The starting design was a 78-residue minibinder that lay against a bacterial HPr domain-containing protein, mainly through its second and fourth helices and the loop preceding the fourth. All structures and outcomes reported here were computed, and none was tested experimentally.

Target sequence: MKTLVIKLDTINDVKNFVNIVSKYDFDMDLMSGRYAVDAKSIMGIFSLDLAKPIKMEIYSDDCPDLMSEIQPFVSEA

Starting design: SLLNKSKKELLEIVKKGHVKGFKKEPPNLVKELAIMVMLKKGYLSKKEVKEIFGDQYPEDFNDKTEKKIDEFLKAYLQ

Computed backbone of the complex, before any changes:
Amino acid sequence: MKTLVIKLDTINDVKNFVNIVSKYDFDMDLMSGRYAVDAKSIMGIFSLDLAKPIKMEIYSDDCPDLMSEIQPFVSEA
Amino acid sequence: SLLNKSKKELLEIVKKGHVKGFKKEPPNLVKELAIMVMLKKGYLSKKEVKEIFGDQYPEDFNDKTEKKIDEFLKAYLQ
Repeated sequence: MKTLVIKLDTINDVKNFVNIVSKYDFDMDLMSGRYAVDAKSIMGIFSLDLAKPIKMEIYSDDCPDLMSEIQPFVSEA
Repeated sequence: SLLNKSKKELLEIVKKGHVKGFKKEPPNLVKELAIMVMLKKGYLSKKEVKEIFGDQYPEDFNDKTEKKIDEFLKAYLQ
């Protein structure tokens, strides 16, 4: 399992992010505060407070292509 | 386009997770697009959508959320 922090600032960020993560078979979760949603769920993503940084959990230890593709959304903290 | 489909057609897409023009998309993505279109067209209420997603909808589903969904559908389906 890998973890990182992301920021989805715009509607286009959400569109691009969902299109990327939906290509992969392994599970991924997004968390903000006490809430956790499926990273592949558009409705789930919009249920989070997108003004805040979002923690992402990736249930794969070997996902170099995913990690490369999501770099534009990666945030520090 | 999903935006032109009837309520009956959209309900079938929600059940199947597949429709012509979206063969390569994962079934979950196709189902959610159909649900969002049904919300936009008034075939589902905000309450009904919230019940479908359960814990995936932990924040208030309000007018700001609905506007974001509408903008997303325009960007994705157009």

Binder Glu32, in helix 2, hydrogen-bonded to target Ser41 and the backbone of Ile42 and Met43. Binder Met36, Phe53, Tyr57 and Ile69 surrounded target Met43, while Phe72 rested on a largely nonpolar target patch that included Ile11, Ile42 and Phe46. Each mutant was built from and compared with the template, meaning the best design up to that point.

The predicted outcome of Met36→Gly for engagement of the target was a loss. Met36, in helix 2, had lain against target Ile42 and Met43, and the mutant could not be placed reliably. Glycine probably removed useful nonpolar surface and may also have weakened the helix. The starting design remained the template.

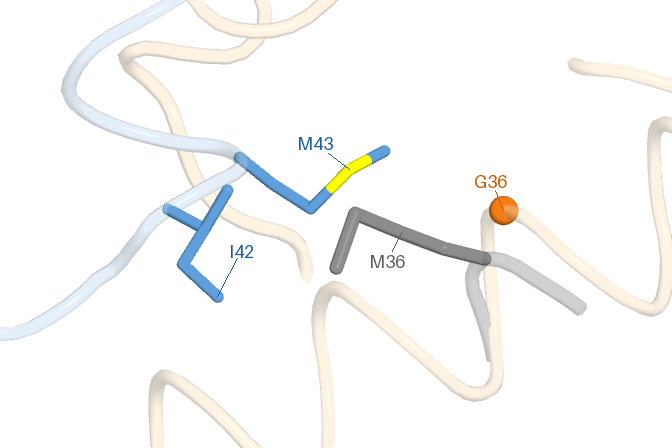
Met36→Gly is overlaid on the template pose beside target Ile42 and Met43, with the old side chain in gray, the new residue in orange and target residues in blue. Each close-up shows one of several predicted models, with close polar atoms joined by dashes; the text counts only contacts that most of the models share.

With Tyr57→His/Thr65→Leu swapped in, the design was predicted to bind much like the template. Loop residue Tyr57 had rested on target Met43, whereas histidine only grazed Met43 and Ser47. In helix 4, leucine turned a marginal contact with target Phe46 into full packing. The two effects may have offset each other, and neither mutation was kept.

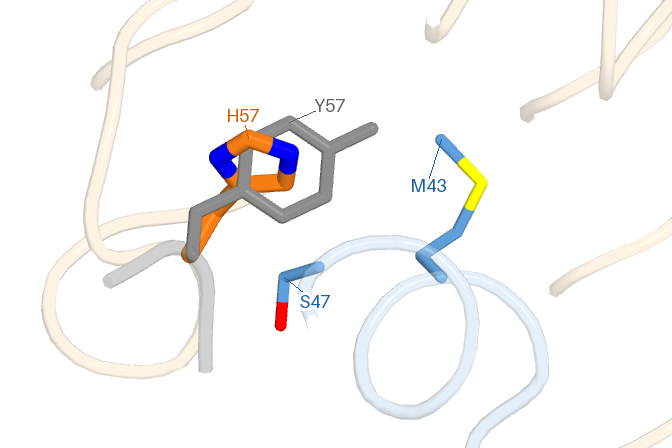
Tyr57→His is shown with target Met43 and Ser47.

Phe72→Leu gave a binder expected to be looser than the template. The helix 4 ring had spanned target Ile11, Val14, Lys15, Ile42 and Phe46, and no dependable binding mode emerged without it. Leucine, though also hydrophobic, was presumably too small to cover this broad patch.

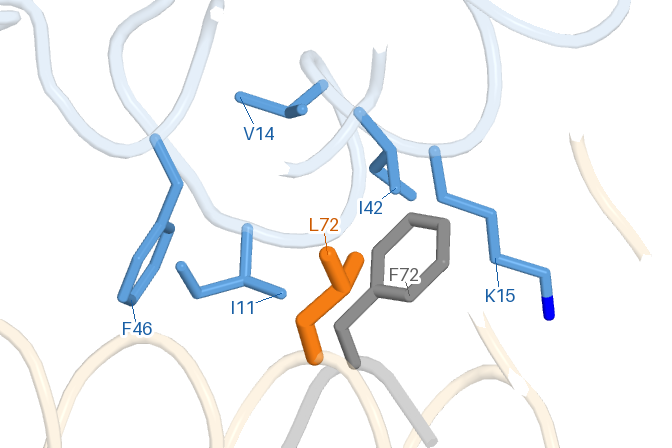
Phe72→Leu is shown with target Ile11, Val14, Lys15, Ile42 and Phe46.

The computed effect of Pro58→Ile/Tyr76→Gln on target engagement was a loss. Loop residue Pro58 had contacted target Tyr35 and Ser47, while Tyr76 in helix 4 had lain along target Lys15 and hydrogen-bonded to Asn19. The mutant's placement was uncertain. A more flexible loop, the missing aromatic ring or both could have been responsible.

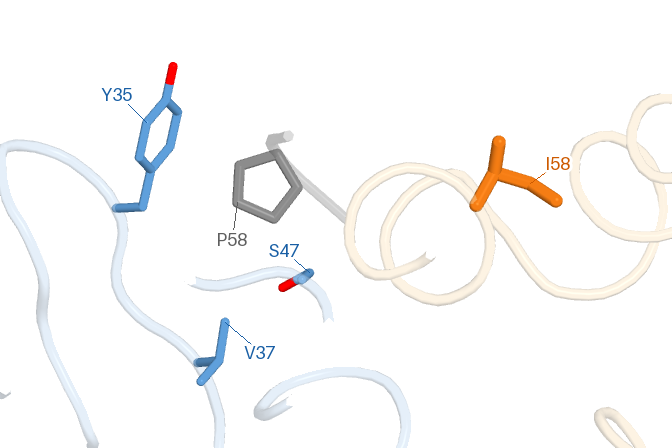
Pro58→Ile is overlaid on the template pose beside target Tyr35, Val37 and Ser47.

Introducing Gln56→Val left a weaker predicted binder. Gln56 had packed against target Val37 and Asp38 and made a backbone hydrogen bond to Ser47, but the mutant had no well-defined position on the target. A short, branched, nonpolar side chain may have suited neither the loop's shape nor the nearby aspartate.

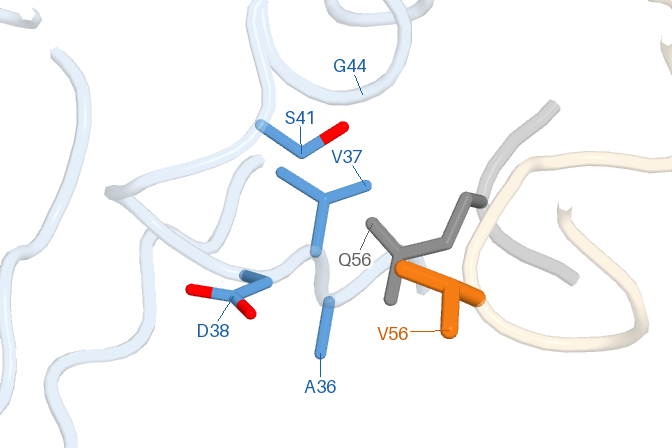
Gln56→Val is shown with target Ala36, Val37, Asp38, Ser41 and Gly44.

The Tyr57→Phe/Lys68→His mutant was modelled as on par with the template. Position 57 lost its steady contact with target Met43. In helix 4, Lys68 had reached target Ile11 and Phe46, whereas histidine reached only Phe46, which binder Thr65 now also contacted. The lost contacts appeared dispensable or compensated, and the template was unchanged.

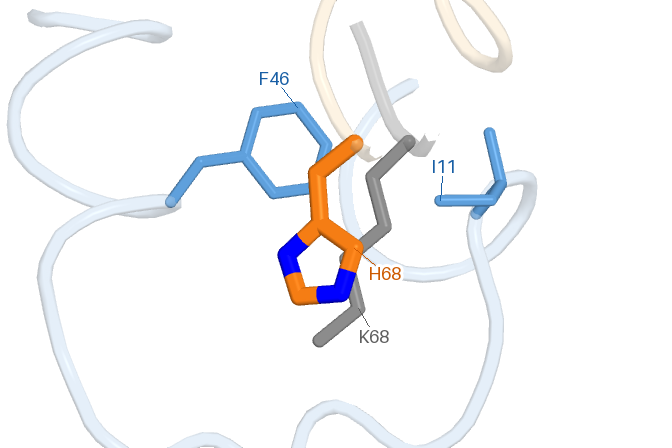
Lys68→His is shown with target Ile11 and Phe46.

For Glu32→Gln/Glu71→Tyr, the predicted result was poorer engagement. Glu32 had hydrogen-bonded to target Ser41, Ile42 and Met43, while Glu71 in helix 4 had only brushed target Ile11. No reliable complex was obtained. A carboxylate suits the exposed backbone amides at the start of a helix, where target Ile42 and Met43 lay, so neutralizing Glu32 was a plausible cause, although the tyrosine could also have contributed.

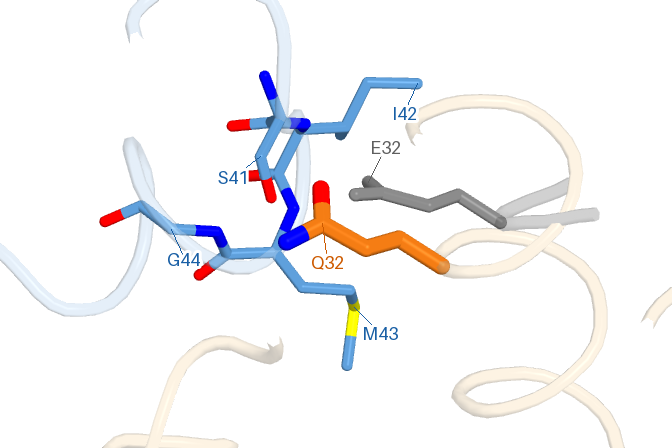
Glu32→Gln is overlaid on the template pose beside target Ser41, Ile42, Met43 and Gly44.

With Glu71→Asp in place, predicted binding stayed about level with the template. The shorter acid packed against target Ile11, which glutamate had only skimmed, and binder Lys68 gained a hydrogen bond to the backbone of target Phe46. These additions brought no evident benefit, and the mutation was not retained.

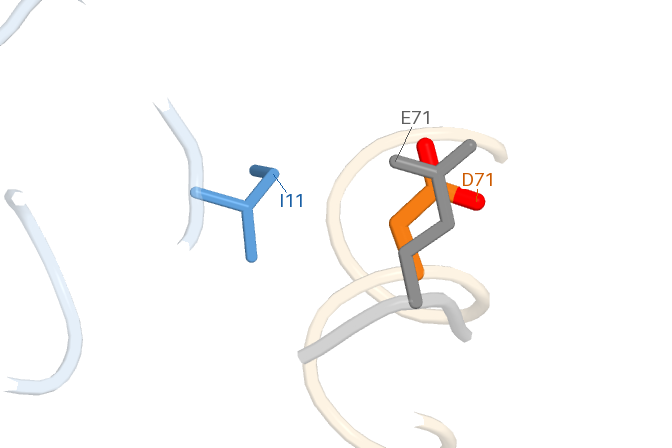
Glu71→Asp is shown with target Ile11.

Lys64→His was predicted to bind more loosely than the template. Lys64, in helix 4, had made no persistent contact with the target, yet the mutant could not be positioned with confidence. The contacts did not explain this result.

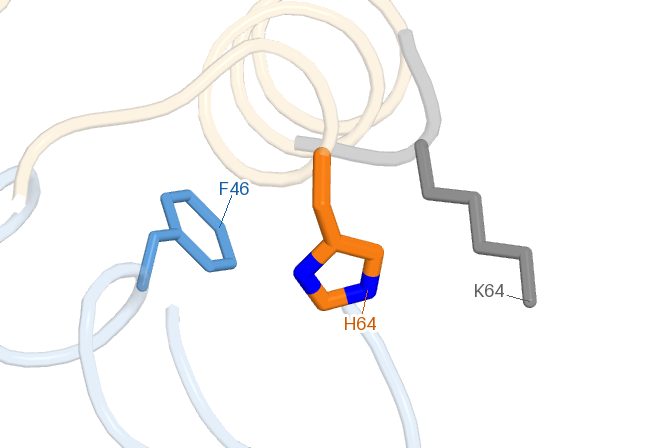
Lys64→His is shown with target Phe46.

The modelled outcome of Tyr57→Trp for target engagement was essentially no change. Tryptophan lay on target Met43 as tyrosine had, while binder Ile69 lost its contact with that residue. A larger ring seemed to offer no net advantage and was not kept.

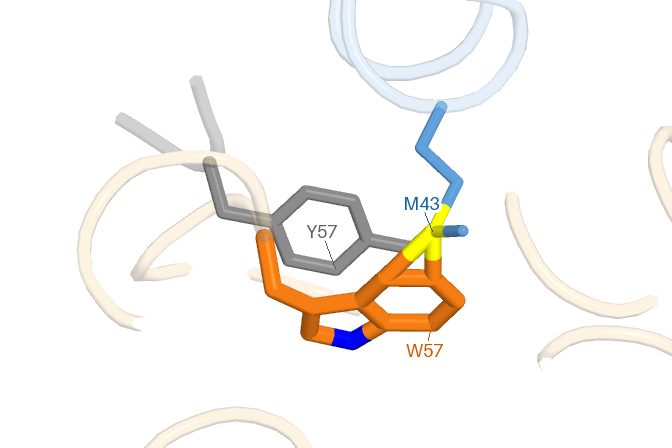
Tyr57→Trp is shown with target Met43, with the template overlaid on the mutant pose.

Swapping in Phe53→Arg left the design binding about as well as the template in the prediction. Arginine preserved the helix 3 contact with target Met43, presumably through its aliphatic stem, and added a hydrogen bond to target Ser41. Binder Tyr57 also bonded to that serine, but Ala75 lost its backbone hydrogen bond to target Lys15. The template stayed as it was.

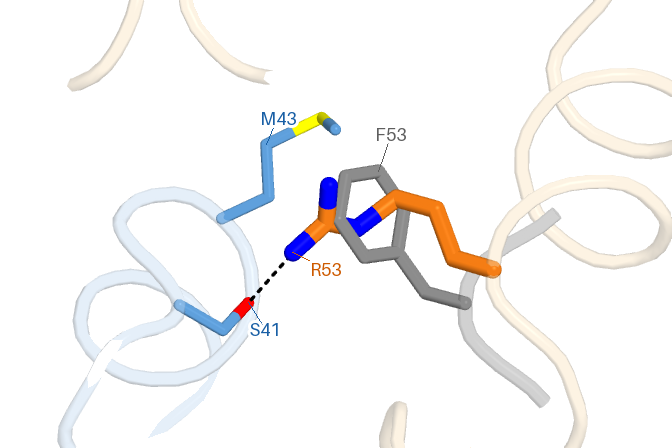
Phe53→Arg is shown with target Ser41 and Met43, with the template overlaid on the mutant pose.

The Val49→Asp mutant was expected to hold the target less tightly than the template. Val49, in helix 3, had made only glancing contact with target Met43, and the mutant yielded no trustworthy arrangement. A charge beside this nonpolar site may have been costly, or may have disturbed the binder's own packing.

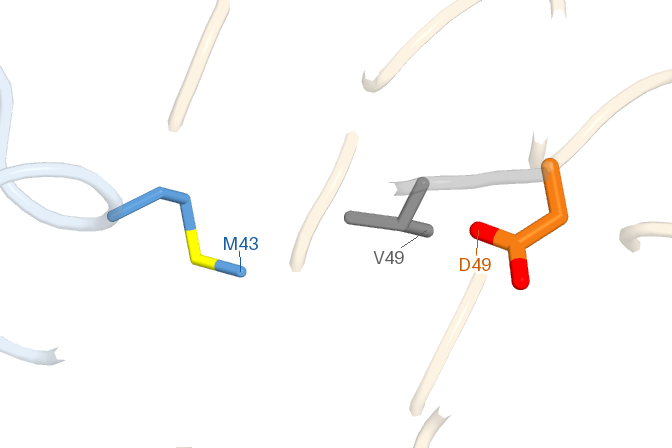
Val49→Asp is shown with target Met43.

Tyr57→Val made no appreciable difference to predicted engagement. Valine still touched target Met43, against which binder Glu32 and Pro58 now packed as Phe53 withdrew. Position 57 therefore did not appear to need an aromatic ring. The mutation was not carried forward.

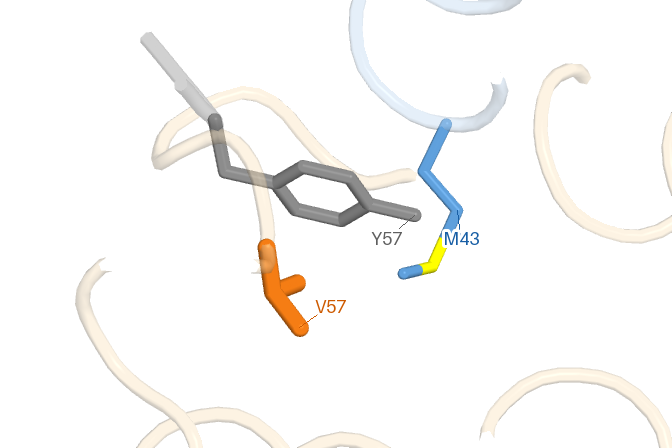
Tyr57→Val is shown with target Met43, with the template overlaid on the mutant pose.

With Phe53→Ile, the design ended up close to the template in computed binding. Isoleucine scarcely reached target Met43, where phenylalanine had packed, and binder Tyr57 also lost that contact. New packing by binder Pro58 on target Met43 and Gly44 may have compensated. The starting design was still the template.

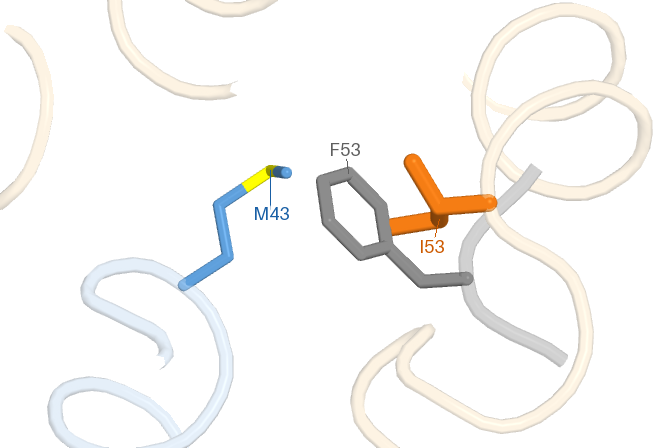
Phe53→Ile is shown with target Met43, with the template overlaid on the mutant pose.

Glu32→Lys/Glu59→Arg produced a binder predicted to be looser than the template. Loop residue Glu59 had held no stable target contact, whereas Glu32 had bonded to target Ser41 and the adjoining backbone. The mutant lacked a convincing binding mode. Lysine cannot accept hydrogen bonds from backbone amides, which again suggested a need for the acid, though position 32 was never mutated alone.

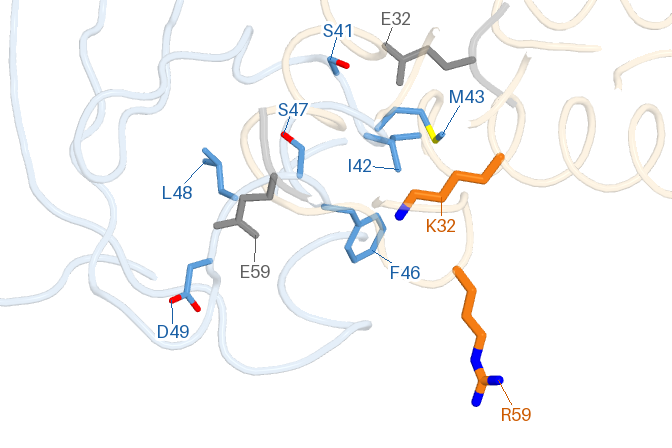
Glu32→Lys/Glu59→Arg is overlaid on the template pose beside target Ser41, Ile42, Met43, Phe46, Ser47, Leu48 and Asp49.

The predicted outcome of Asp60→Asn/Lys68→Arg for engagement of the target was a large improvement. Loop residue Asp60 had made no lasting contact, but asparagine packed against target Tyr35 and hydrogen-bonded to the backbone of Ser47. Arginine kept the lysine's contacts with target Ile11 and Phe46, extended to Leu50, and bonded to the backbone of Phe46 and Leu48. Its broad guanidinium group probably bridged backbone carbonyls better than the lysine amine could, although the two mutations were not separated. Elsewhere, binder Glu32, Pro58 and Thr65 gained packing on target Met43, Gly44 and Phe46, respectively, while binder Ala75 and Tyr76 lost their hydrogen bonds to the target. This mutant became the template.

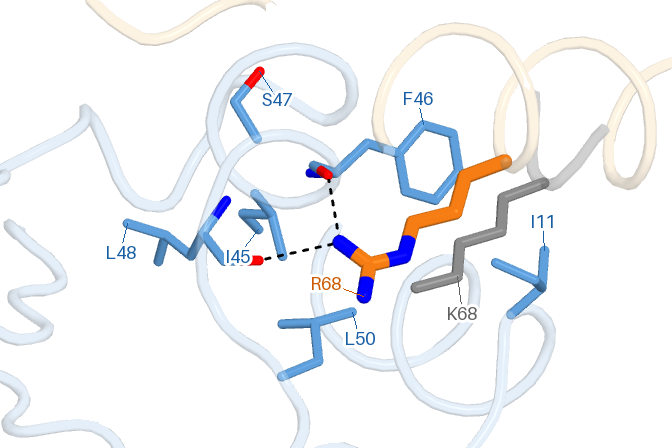
Lys68→Arg is shown with target Ile11, Ile45, Phe46, Ser47, Leu48 and Leu50.

Putting Pro26→Ala/Arg68→Lys into the new template weakened predicted binding. Loop residue Pro26 had rested on target Asn19 and Ser22, and alanine held neither. Lysine retained only packing on target Phe46, without the backbone hydrogen bonds. Binder Asn28 also lost its bonds to target Ser22 and Lys40. The result was consistent with a role for Arg68, but the proline could have mattered too, and both were retained.

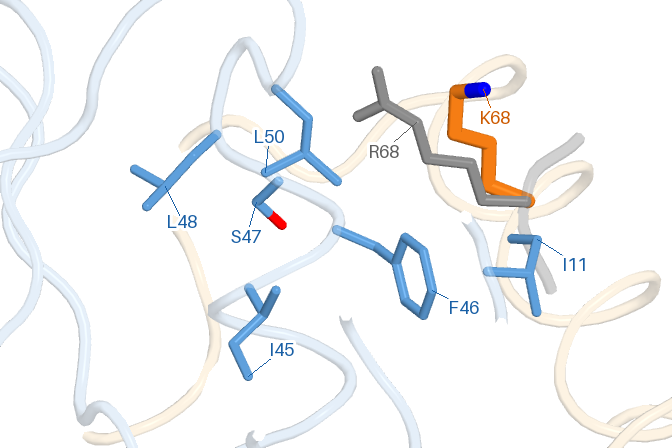
Arg68→Lys is shown with target Ile11, Ile45, Phe46, Ser47, Leu48 and Leu50.

The Glu25→Asp mutant was computed to be a looser binder than the template. Either acid at this loop position only grazed target Asn19, so the local contacts offered no explanation. Farther away, binder Ile35 lost contact with target Met43 and binder Thr65 with target Ser47, possibly reflecting a small shift of the binder.

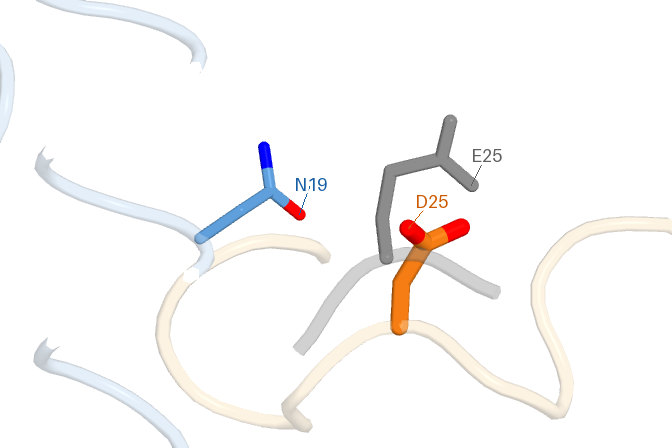
Glu25→Asp is shown with target Asn19.

The modelled effect of Phe53→Met on target engagement was an improvement. In this template Phe53 no longer contacted the target steadily, whereas methionine packed against target Met43. Binder Phe61 gained contact with Met43 as Ile69 lost it, binder Met36 reached target Phe46, and binder Gln56 hydrogen-bonded to target Asp38. A flexible nonpolar chain may have fitted this site better than a rigid ring. Arginine and isoleucine had been neutral here, but in the starting design, so they were not directly comparable. The mutation was kept.

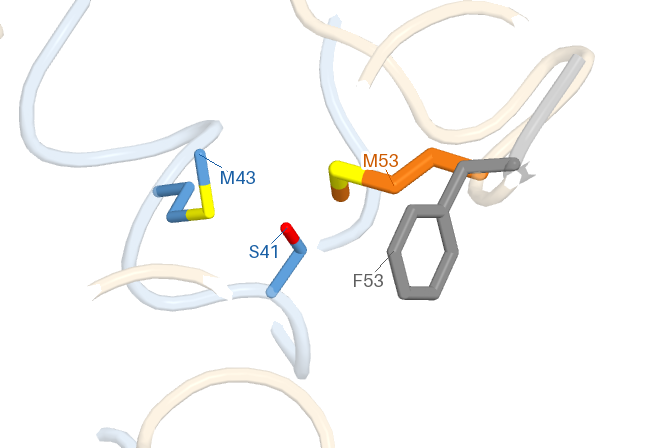
Phe53→Met is shown with target Ser41 and Met43.

The best design overall carried Phe53→Met/Asp60→Asn/Lys68→Arg. It was predicted to bind far better than the starting design, and its interface was modelled with confidence.

Final design: SLLNKSKKELLEIVKKGHVKGFKKEPPNLVKELAIMVMLKKGYLSKKEVKEIMGDQYPENFNDKTEKRIDEFLKAYLQ

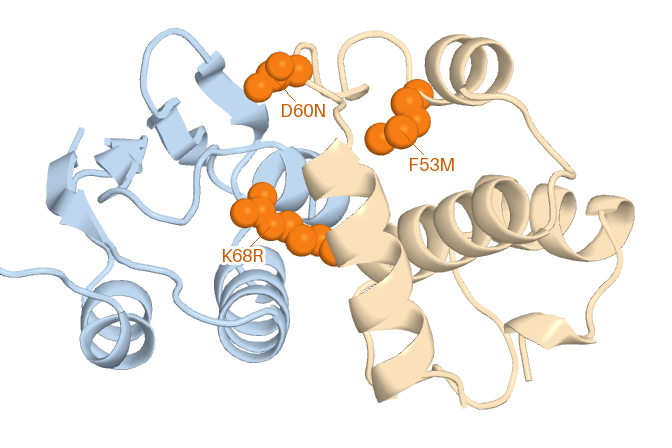
The final complex is shown with the target in pale blue, the binder in pale orange and the side chains of Phe53→Met/Asp60→Asn/Lys68→Arg as orange spheres.

Taken together, the predictions favored a binder that covered the nonpolar face of the target helix bearing Ile42, Met43 and Phe46 and hydrogen-bonded to the backbone at both of its ends. On the binder, the nonpolar cover came from a large aromatic residue at position 72 and methionines at 36 and 53. The polar anchors were glutamate at 32 and arginine at 68, the latter accompanied by asparagine at 60, although the evidence for these came from paired mutations. Position 57 tolerated varied side chains, and position 71 accepted either acid. The predictions argued against shrinking binder residues 36 or 72, placing an acid at 49, and introducing Gln56→Val, Lys64→His or Glu25→Asp. With less certainty, they also favored leaving binder Pro26, Pro58 and Tyr76 in place.